# Reading a nanobody interface with a Haladaptatus phospholipid-binding protein

The target is a PBP family phospholipid-binding protein from Haladaptatus, or possibly one domain of it.

Target sequence: MTNFTTPAFEEGNRIPREFTCEGQNVSPPLEIESVPDEVNSLAIIVDDPDAPSGTFTHWVIWDIPPDTTRIPRGVPGMEIVADLDGAKQGENDAGELGYLGPCPPVGDGPHTYRFTLYLLEREPRLGAGATKEALLDATGGILFEQTRFTGEFSRG

Starting nanobody: QVQLVESGGGLVQPGGSLRLSCAASGFLSRFPFITWVRQAPGKGPEWIATITFDGSTDYADSTKGRFTISRDNAKNTLYLQMTSLKPEDTALYYCARARNVRSSDGDFDYRGPGTQVTVSS

Folding the sequences together gives this model.
């Protein structure tokens, strides 16, 4: 069974400020264990289903090697991530490449942020800069499994 | 390669008002955090206000209630409406693309050259 976690916080707990708009706004470290042999590519989507205008996408990254066990904090906001063997990043819903941390409206209460790992039978045929929707469309027929963990964040 | 250019500064009497503008050469709507910062002679930079991608705003205590940040994405322009101006508001005001809702020690992706505001009788 694939295990997808972060050392930065416990499942369902508050996301530390450094990974949010109230801090350094960098991606958290991620850990991946026990990826099945059938899986030949990984993708991650981070989103917020509690956003006022509908689900807000914070991070889209794919073509992560299936033998990846750790993704370091602070993945740079580039189309191609050399340190992840050429993994590709897409646009978040603020229109930037890469990770944008939690930034719920002040006074809106806590939002739940979903970190979803997609286990794929092969690389999706998708160029960098694509959206979450394009990635999900490209996973049709190649999705082996998915798993997730969540965190919460609120502002003041 | 985004350029930011501020305008609207000048000499104003205490109690007066000014509206500063910051024109962006790229799509302003693609800036998740846009901020106004000021720097008075002999002092370090002071964060004034930030507007985020969803329209939320944050203000420094020193100007809260007197200054209003806004943006017009159709015109690619950020604004700072300043009222009840005081001599201590005299500074170079600049806009910047920031990494978060509050700037730290010049930690900006991009900034403009600034526009001078002088509050004096």
């Amino acid at each position: 069974m694939t295990n997808f976690t972060t050392p930065a916080f416990e499942e369902g707990n508050r996301i530390p400020r450094e990974f949010t708009c109230e801090g350094q706004n960098v991606s958290p470290p991620l850990e991946i264990e026990s990826v099945p042999d059938e899986v030949n590519s990984l993708a991650i989507i981070v989103d917020d289903p509690d956003a006022p205008s509908g689900t807000f996408t914070h991070w889209v990254i794919w073509d992560i090697p299936p033998d990846t066990t750790r993704i370091p904090r602070g993945v740079p906001g580039m189309e191609i991530v050399a340190d992840l063997d050429g993994a590709k990043q897409g646009e978040n819903d603020a229109g930037e490449l890469g990770y944008l941390g939690p930034c719920p409206p002040v006074g809106d209460g806590p939002h739940t942020y979903r970190f979803t790992l997609y286990l794929l039978e092969r690389e999706p045929r998708l160029g960098a800069g694509a959206t979450k929707e394009a990635l999900l469309d490209a996973t049709g027929g190649i999705l082996f499994e998915q798993t997730r963990f969540t965190g919460e964040f609120s502002r003041g | 390669q985004v350029q930011l250019v501020e305008s609207g500064g000048g000499l104003v009497q205490p109690g007066g008002s000014l509206r500063l503008s910051c024109a962006a050469s790229g799509f302003l709507s693609r800036f998740p955090f846009i901020t106004w910062v000021r720097q008075a002679p002999g002092k370090g930079p002071e964060w004034i206000a930030t507007i985020t991608f969803d329209g939320s705003t944050d203000y420094a205590d020193s100007t809260k209630g007197r200054f209003t940040i806004s943006r017009d994405n159709a015109k690619n322009t950020l604004y700072l409406q300043m009222t009840s101006l005081k001599p201590e508001d005299t500074a170079l005001y600049y806009c910047a693309r920031a990494r978060n809702v509050r700037s730290s020690d010049g930690d900006f992706d991009y900034r403009g050259p600034g526009t001078q505001v002088t509050v004096s009788s």

The site consists mostly of loops. The target's Cys21, Phe56, Ala94, Leu100 and Cys103 offer nonpolar surface, while its Glu91, Glu96 and Arg155 offer charges. Numbering is sequential along each chain and follows no antibody scheme.

All structures here are predicted, and every change in binding is calculated from them rather than measured. Each trial makes substitutions in the parent, the best nanobody so far, and these are carried forward only if the variant scores above it.

## Trial 1: Ser29Thr, Arg30Tyr, Phe33Leu, Arg97Lys

Problem: What happens when three CDR1 positions and one in CDR3 change together?

Solution: Ser29Thr, Arg30Tyr, Phe33Leu and Arg97Lys give a large predicted loss. In the parent, Arg30 and Arg97 form salt bridges with target Glu91 and Glu96 respectively, Phe33 covers nonpolar surface, and Ser29 grazes target Ala94. Tyrosine cannot keep a salt bridge, but the variant has no reliable placement, and no single substitution can be blamed.

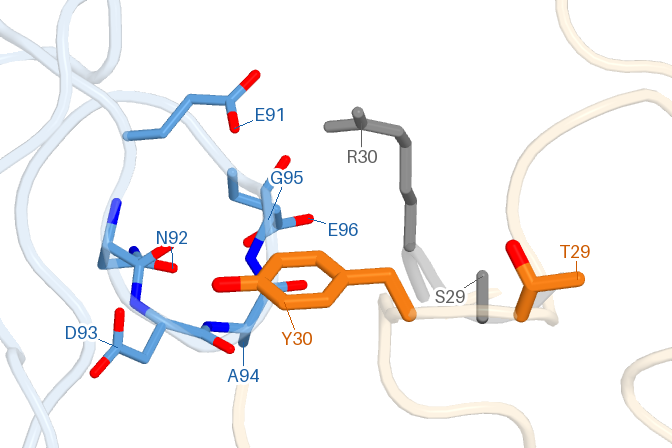
Arg30Tyr and Ser29Thr are laid onto the parent's pose near target Glu91, Ala94 and Gly95, with old side chains gray, new ones orange and target residues blue. These views use one predicted model apiece and draw its polar contacts as dashes; the text follows the consensus of the predictions, so the two can differ.

## Trial 2: Asn100Ala

Problem: How does trimming this CDR3 amide affect the design?

Solution: Asn100Ala scores below the parent. The asparagine rests against target Cys21 and hydrogen-bonds to the backbone of target Gly23. The variant's pose is uncertain, but a methyl side chain cannot make that bond, which may explain the loss.

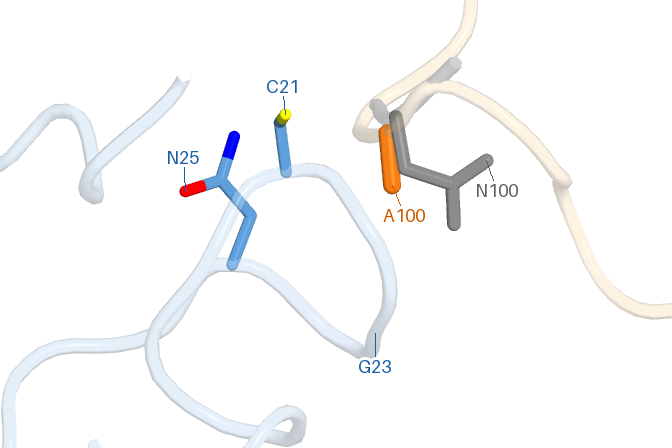
Asn100Ala is shown with target Cys21, Gly23 and Asn25.

## Trial 3: Phe53Leu

Problem: Can leucine stand in for this CDR2 ring?

Solution: Phe53Leu is strongly disfavored by the calculation. The ring nestles among target Phe56, Ala94, Leu100 and Cys103. Leucine is also hydrophobic but probably covers too little of this patch, and no dependable pose emerges.

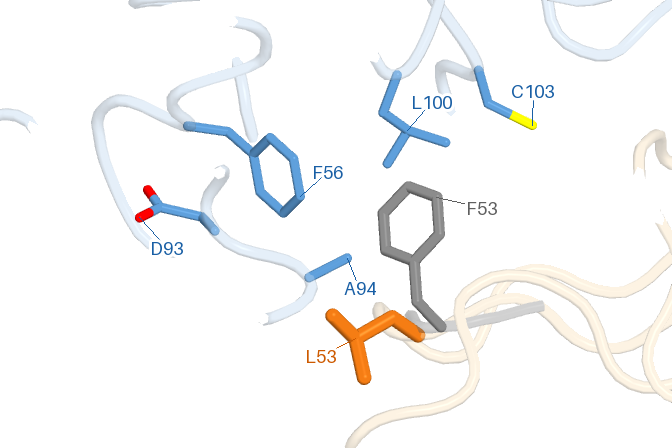
Phe53Leu is shown with target Phe56, Ala94, Leu100 and Cys103.

## Trial 4: Phe33Val

Problem: What does valine do in place of this CDR1 ring?

Solution: Phe33Val comes out far behind in the prediction. Phenylalanine spans target Cys21, Leu100 and Cys103. The much shorter valine likely cannot reach across them, though its own contacts remain unresolved.

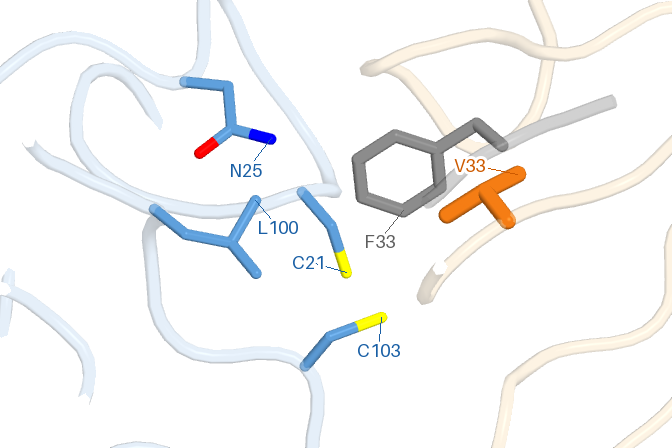
Phe33Val appears beside target Cys21, Leu100 and Cys103.

## Trial 5: Ser56Asp

Problem: What follows from adding a negative charge to CDR2?

Solution: The predicted effect of Ser56Asp is strongly negative. Serine only brushes target Pro105, and the variant cannot be placed reliably, so the contacts do not explain the result. One possibility is the cost of stripping water from a carboxylate near nonpolar surface.

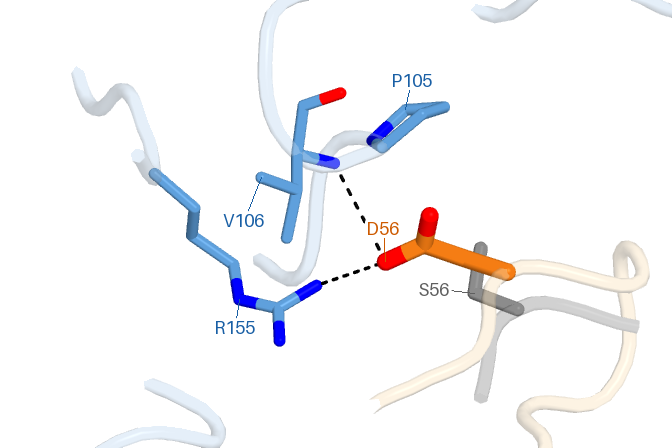
Ser56Asp is shown with target Pro105, Val106 and Arg155.

## Trial 6: Val101Leu

Problem: How does a longer hydrophobic side chain fare here in CDR3?

Solution: Val101Leu scores far below the parent. Valine lies against target Cys21 and Glu22, and its backbone hydrogen-bonds to that of Cys21. Such a close approach may leave no room for leucine, whose placement is uncertain.

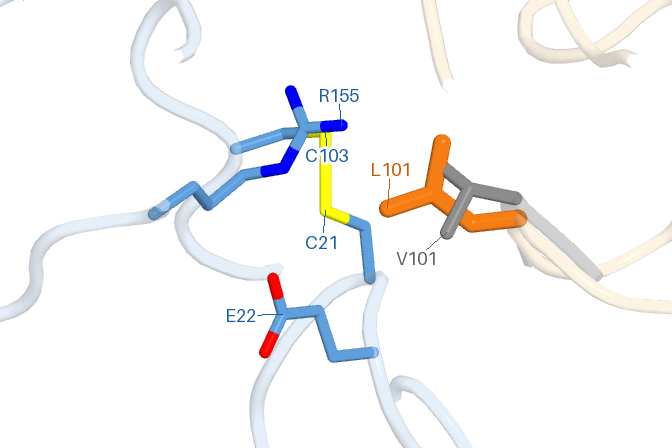
Val101Leu appears beside target Cys21, Glu22 and Cys103.

## Trial 7: Phe33Ile

Problem: Does isoleucine, a carbon larger than valine, suit position 33?

Solution: Phe33Ile brings a large predicted loss and no trustworthy pose. As with valine, the flat ring lying against target Cys21, Leu100 and Cys103 is gone. Hydrophobicity alone seems insufficient without the ring's shape and reach.

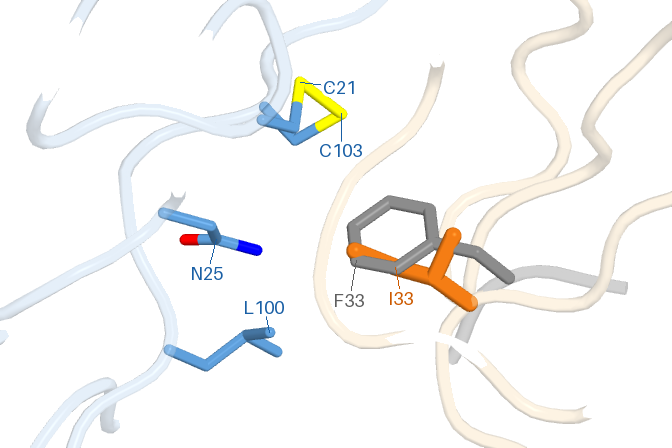
Phe33Ile is shown with target Cys21, Leu100 and Cys103.

## Trial 8: Phe33Ala, Asp54Glu, Ser56Thr, Asn100Tyr

Problem: What comes of changing all three CDRs at once?

Solution: Together, Phe33Ala, Asp54Glu, Ser56Thr and Asn100Tyr are strongly disfavored by the calculation. They remove the Phe33 ring and the amide that bonds to target Gly23, whereas the parent's Asp54 and Ser56 merely skim target Pro105. The new pose is unsettled, and the individual effects cannot be separated.

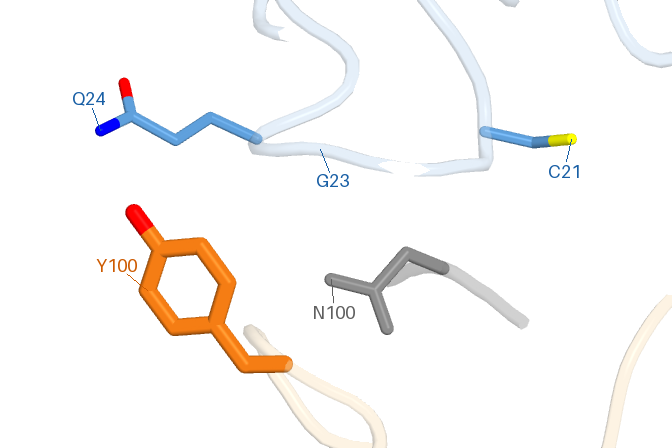
Asn100Tyr is laid onto the parent's pose near target Cys21, Gly23 and Gln24.

## Trial 9: Pro32Ala

Problem: What happens when CDR1 exchanges its proline for alanine?

Solution: Pro32Ala gives a predicted gain and is carried forward. Proline touches target Ala94, Glu96 and Leu100. Alanine keeps only the Glu96 contact but adds a backbone hydrogen bond to that residue. Unlike proline, alanine has a backbone NH to donate, and the new bond plausibly outweighs both the reduced packing and the loss of binder Asp58's salt bridge with target Arg155.

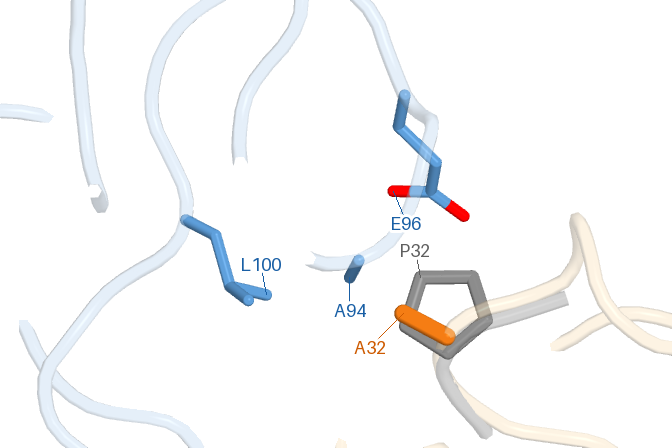
Pro32Ala appears beside target Ala94, Glu96 and Leu100.

## Trial 10: Ser29Lys

Problem: Does another positive charge in CDR1 matter?

Solution: Ser29Lys scores about level with the parent and is not kept. Serine grazes target Ala94, while lysine finds no lasting partner. Neighboring binder Arg30 also loses its salt bridge with target Glu91, suggesting that this bridge alone is not decisive.

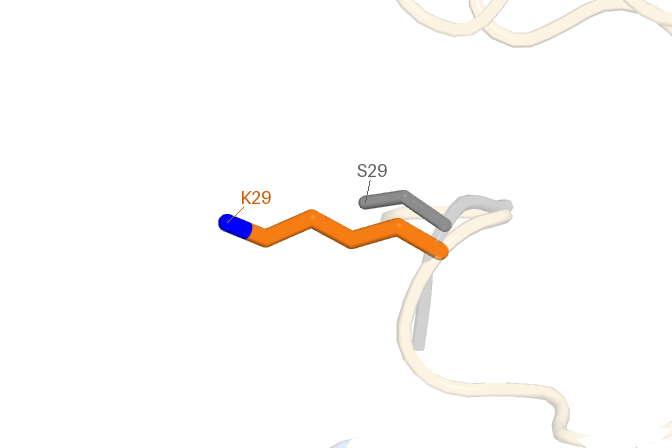
Ser29Lys is shown with no target residue close enough to draw.

## Trial 11: Ala32Phe, Phe53Arg, Arg99Gln, Asn100Leu

Problem: How does the site respond to redistributed bulk and charge?

Solution: Ala32Phe, Phe53Arg, Arg99Gln and Asn100Leu come out far behind in the prediction, without a credible pose. The parent's Ala32, Arg99 and Asn100 hydrogen-bond to target Glu96, Asn25 and Gly23 respectively. Putting charged arginine in the nonpolar surroundings of binder Phe53 is probably costly, but any of the four could contribute.

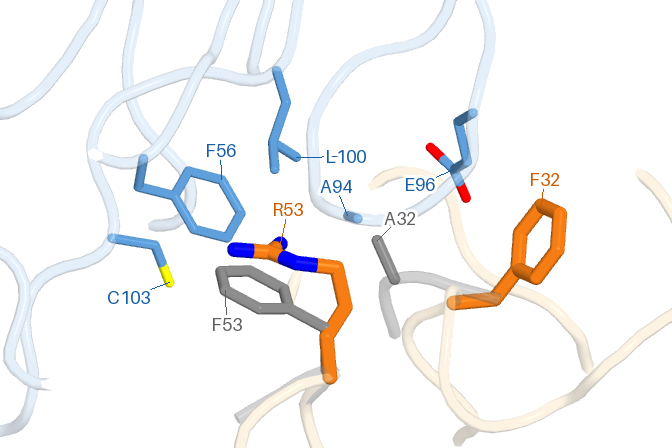
Phe53Arg and Ala32Phe are laid onto the parent's pose near target Phe56, Glu96 and Leu100.

## Trial 12: Phe33Ala

Problem: What does alanine at position 33 do on its own?

Solution: Phe33Ala has a strongly negative predicted effect and leaves the pose undetermined. A methyl group presumably leaves a gap where the ring meets target Cys21, Leu100 and Cys103, in keeping with the valine and isoleucine results.

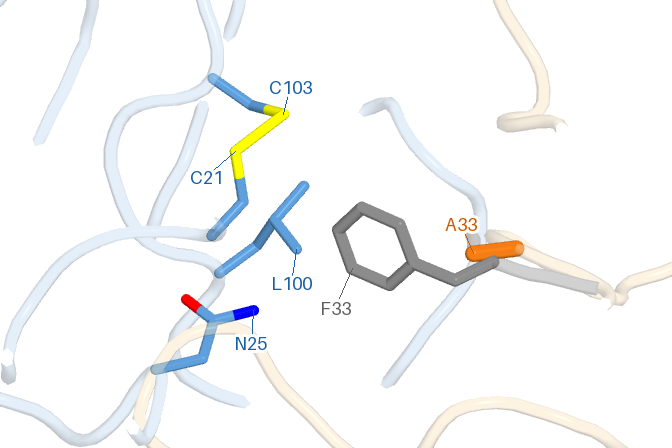
Phe33Ala is laid onto the parent's pose near target Cys21, Leu100 and Cys103.

## Trial 13: Phe53Met

Problem: Can a flexible hydrophobic side chain serve at position 53?

Solution: Phe53Met scores far below the parent, with no convincing placement. Methionine can bend, but like leucine it lacks the broad face that phenylalanine presents to target Phe56, Ala94, Leu100 and Cys103. This patch appears to prefer an aromatic ring.

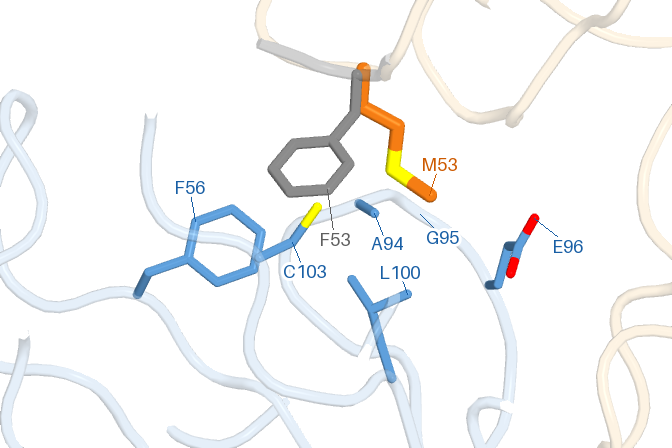
Phe53Met is shown with target Phe56, Ala94, Leu100 and Cys103.

## Trial 14: Arg97Lys

Problem: Does the kind of positive side chain matter here in CDR3?

Solution: Arg97Lys is favored by the calculation and joins Pro32Ala in the parent. Both side chains form a salt bridge with target Glu96, so the contacts do not explain the gain. The same substitution appears in trial 1, showing that a disfavored combination can contain a useful change.

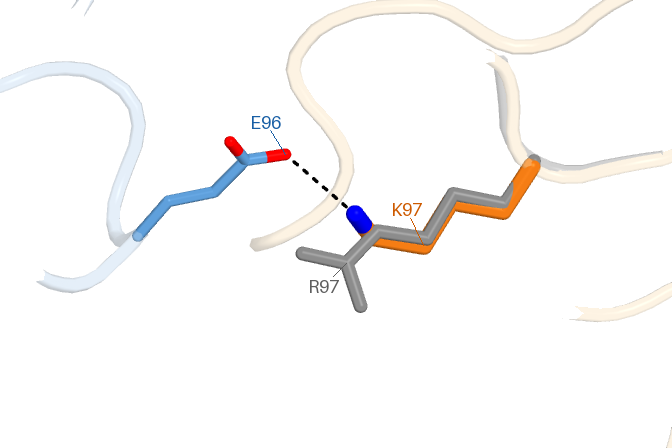
Arg97Lys appears beside target Glu96.

## Trial 15: Ile34Ala, Asp58Glu, Arg99Lys, Asp107Tyr

Problem: What do a trimmed side chain, two charge-preserving swaps and a new ring do together?

Solution: Ile34Ala, Asp58Glu, Arg99Lys and Asp107Tyr come out ahead in the prediction, and all enter the parent. Neither aspartate has a steady target partner beforehand. Glu58, a carbon longer, restores the salt bridge with target Arg155, while Tyr107 lies against target Gln24 and hydrogen-bonds to its backbone.

Lys99 keeps the backbone hydrogen bond to target Asn25, position 34 still makes no lasting contact, and binder Val101 loses touch with target Glu22. The new contacts plausibly drive the gain, but none of these substitutions is tested alone.

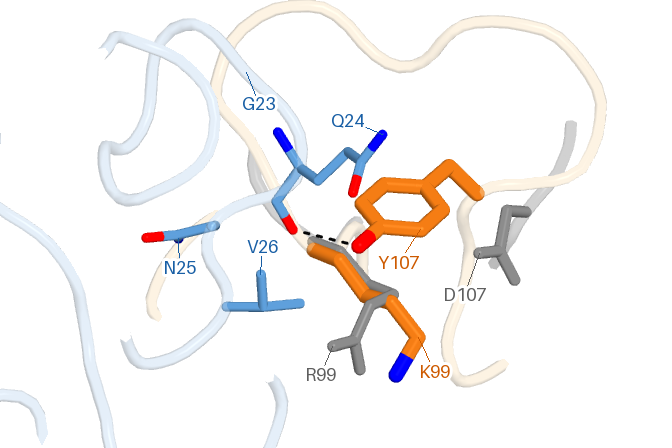
Asp107Tyr and Arg99Lys are shown with target Gly23, Gln24, Asn25 and Val26.

## Trial 16: Phe31Pro

Problem: What does proline do at this CDR1 position?

Solution: Phe31Pro yields a predicted loss. Either residue only skims target Glu96, but neighboring binder Arg30 loses its salt bridge with target Glu91, along with its hydrogen bond and packing at target Gly95. Proline's restricted backbone may reshape the loop.

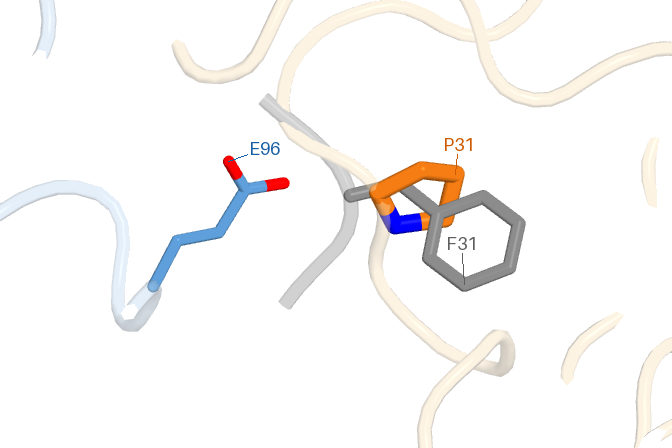
Phe31Pro appears beside target Glu96.

## Trial 17: Ser29Ile, Arg30Leu, Lys97Tyr, Asn100Tyr

Problem: Can aliphatic and aromatic side chains replace these polar ones?

Solution: Ser29Ile, Arg30Leu, Lys97Tyr and Asn100Tyr score far below the parent. They remove the positive partners of target Glu91 and Glu96, plus the amide that bonds to target Gly23. Lost charge pairing is a reasonable suspect, though the pose is unreliable and no cause is isolated.

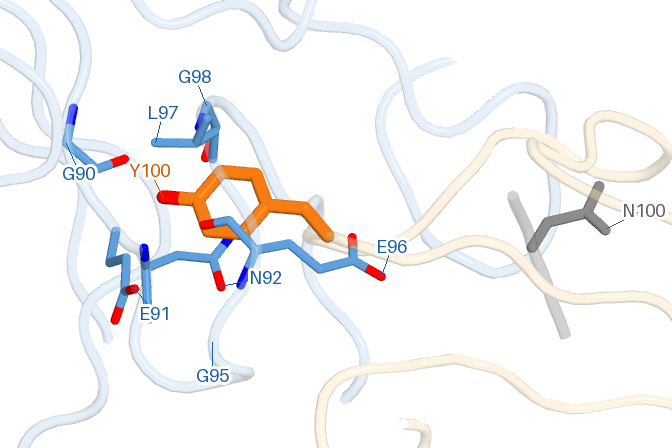
Asn100Tyr is laid onto the parent's pose, with target Glu91, Gly95 and Glu96 drawn.

## Trial 18: Val101Thr

Problem: How does a polar side chain of valine's shape fare?

Solution: Val101Thr is disfavored by the calculation. Threonine keeps the backbone pairing and packing with target Cys21 and adds a hydrogen bond to its backbone, but binder Tyr107 loses its bond to target Gln24. That loss, or the cost of partly burying a hydroxyl, may outweigh the addition.

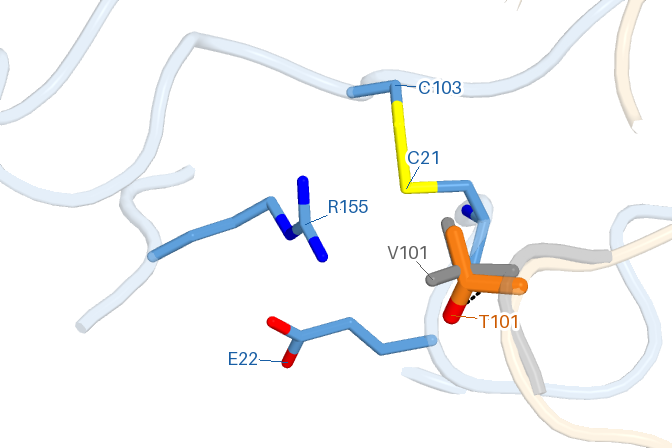
Val101Thr is shown with target Cys21, Glu22 and Cys103.

## What this target wants from a binder

The best design comes from trial 15 and carries Pro32Ala, Ile34Ala, Asp58Glu, Arg97Lys, Arg99Lys and Asp107Tyr. It scores far above the start, and its interface is predicted with confidence.

Final nanobody: QVQLVESGGGLVQPGGSLRLSCAASGFLSRFAFATWVRQAPGKGPEWIATITFDGSTEYADSTKGRFTISRDNAKNTLYLQMTSLKPEDTALYYCAKAKNVRSSDGYFDYRGPGTQVTVSS

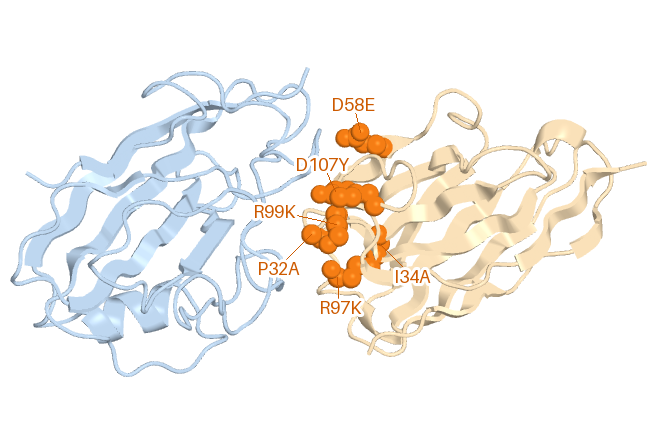
The final complex shows the target in pale blue and the binder in pale orange, with side chains that differ from the start as orange spheres.

The predictions favor phenylalanine at binder positions 33 and 53, covering the nonpolar surface around target Leu100 and Cys103. Toward target Glu96 they favor lysine at 97 and alanine, with its free backbone NH, at 32, while binder Arg30 engages target Glu91 and Gly95. Along the target loop from Cys21 to Asn25, they favor an amide at 100 and compact, nonpolar valine at 101. Binder Glu58 and Tyr107 extend the interface, though their support comes only from a combined trial.

The calculations argue against replacing either phenylalanine with a nonaromatic side chain, and against aspartate at 56, proline at 31 or 32, alanine at 100, and a longer or polar side chain at 101.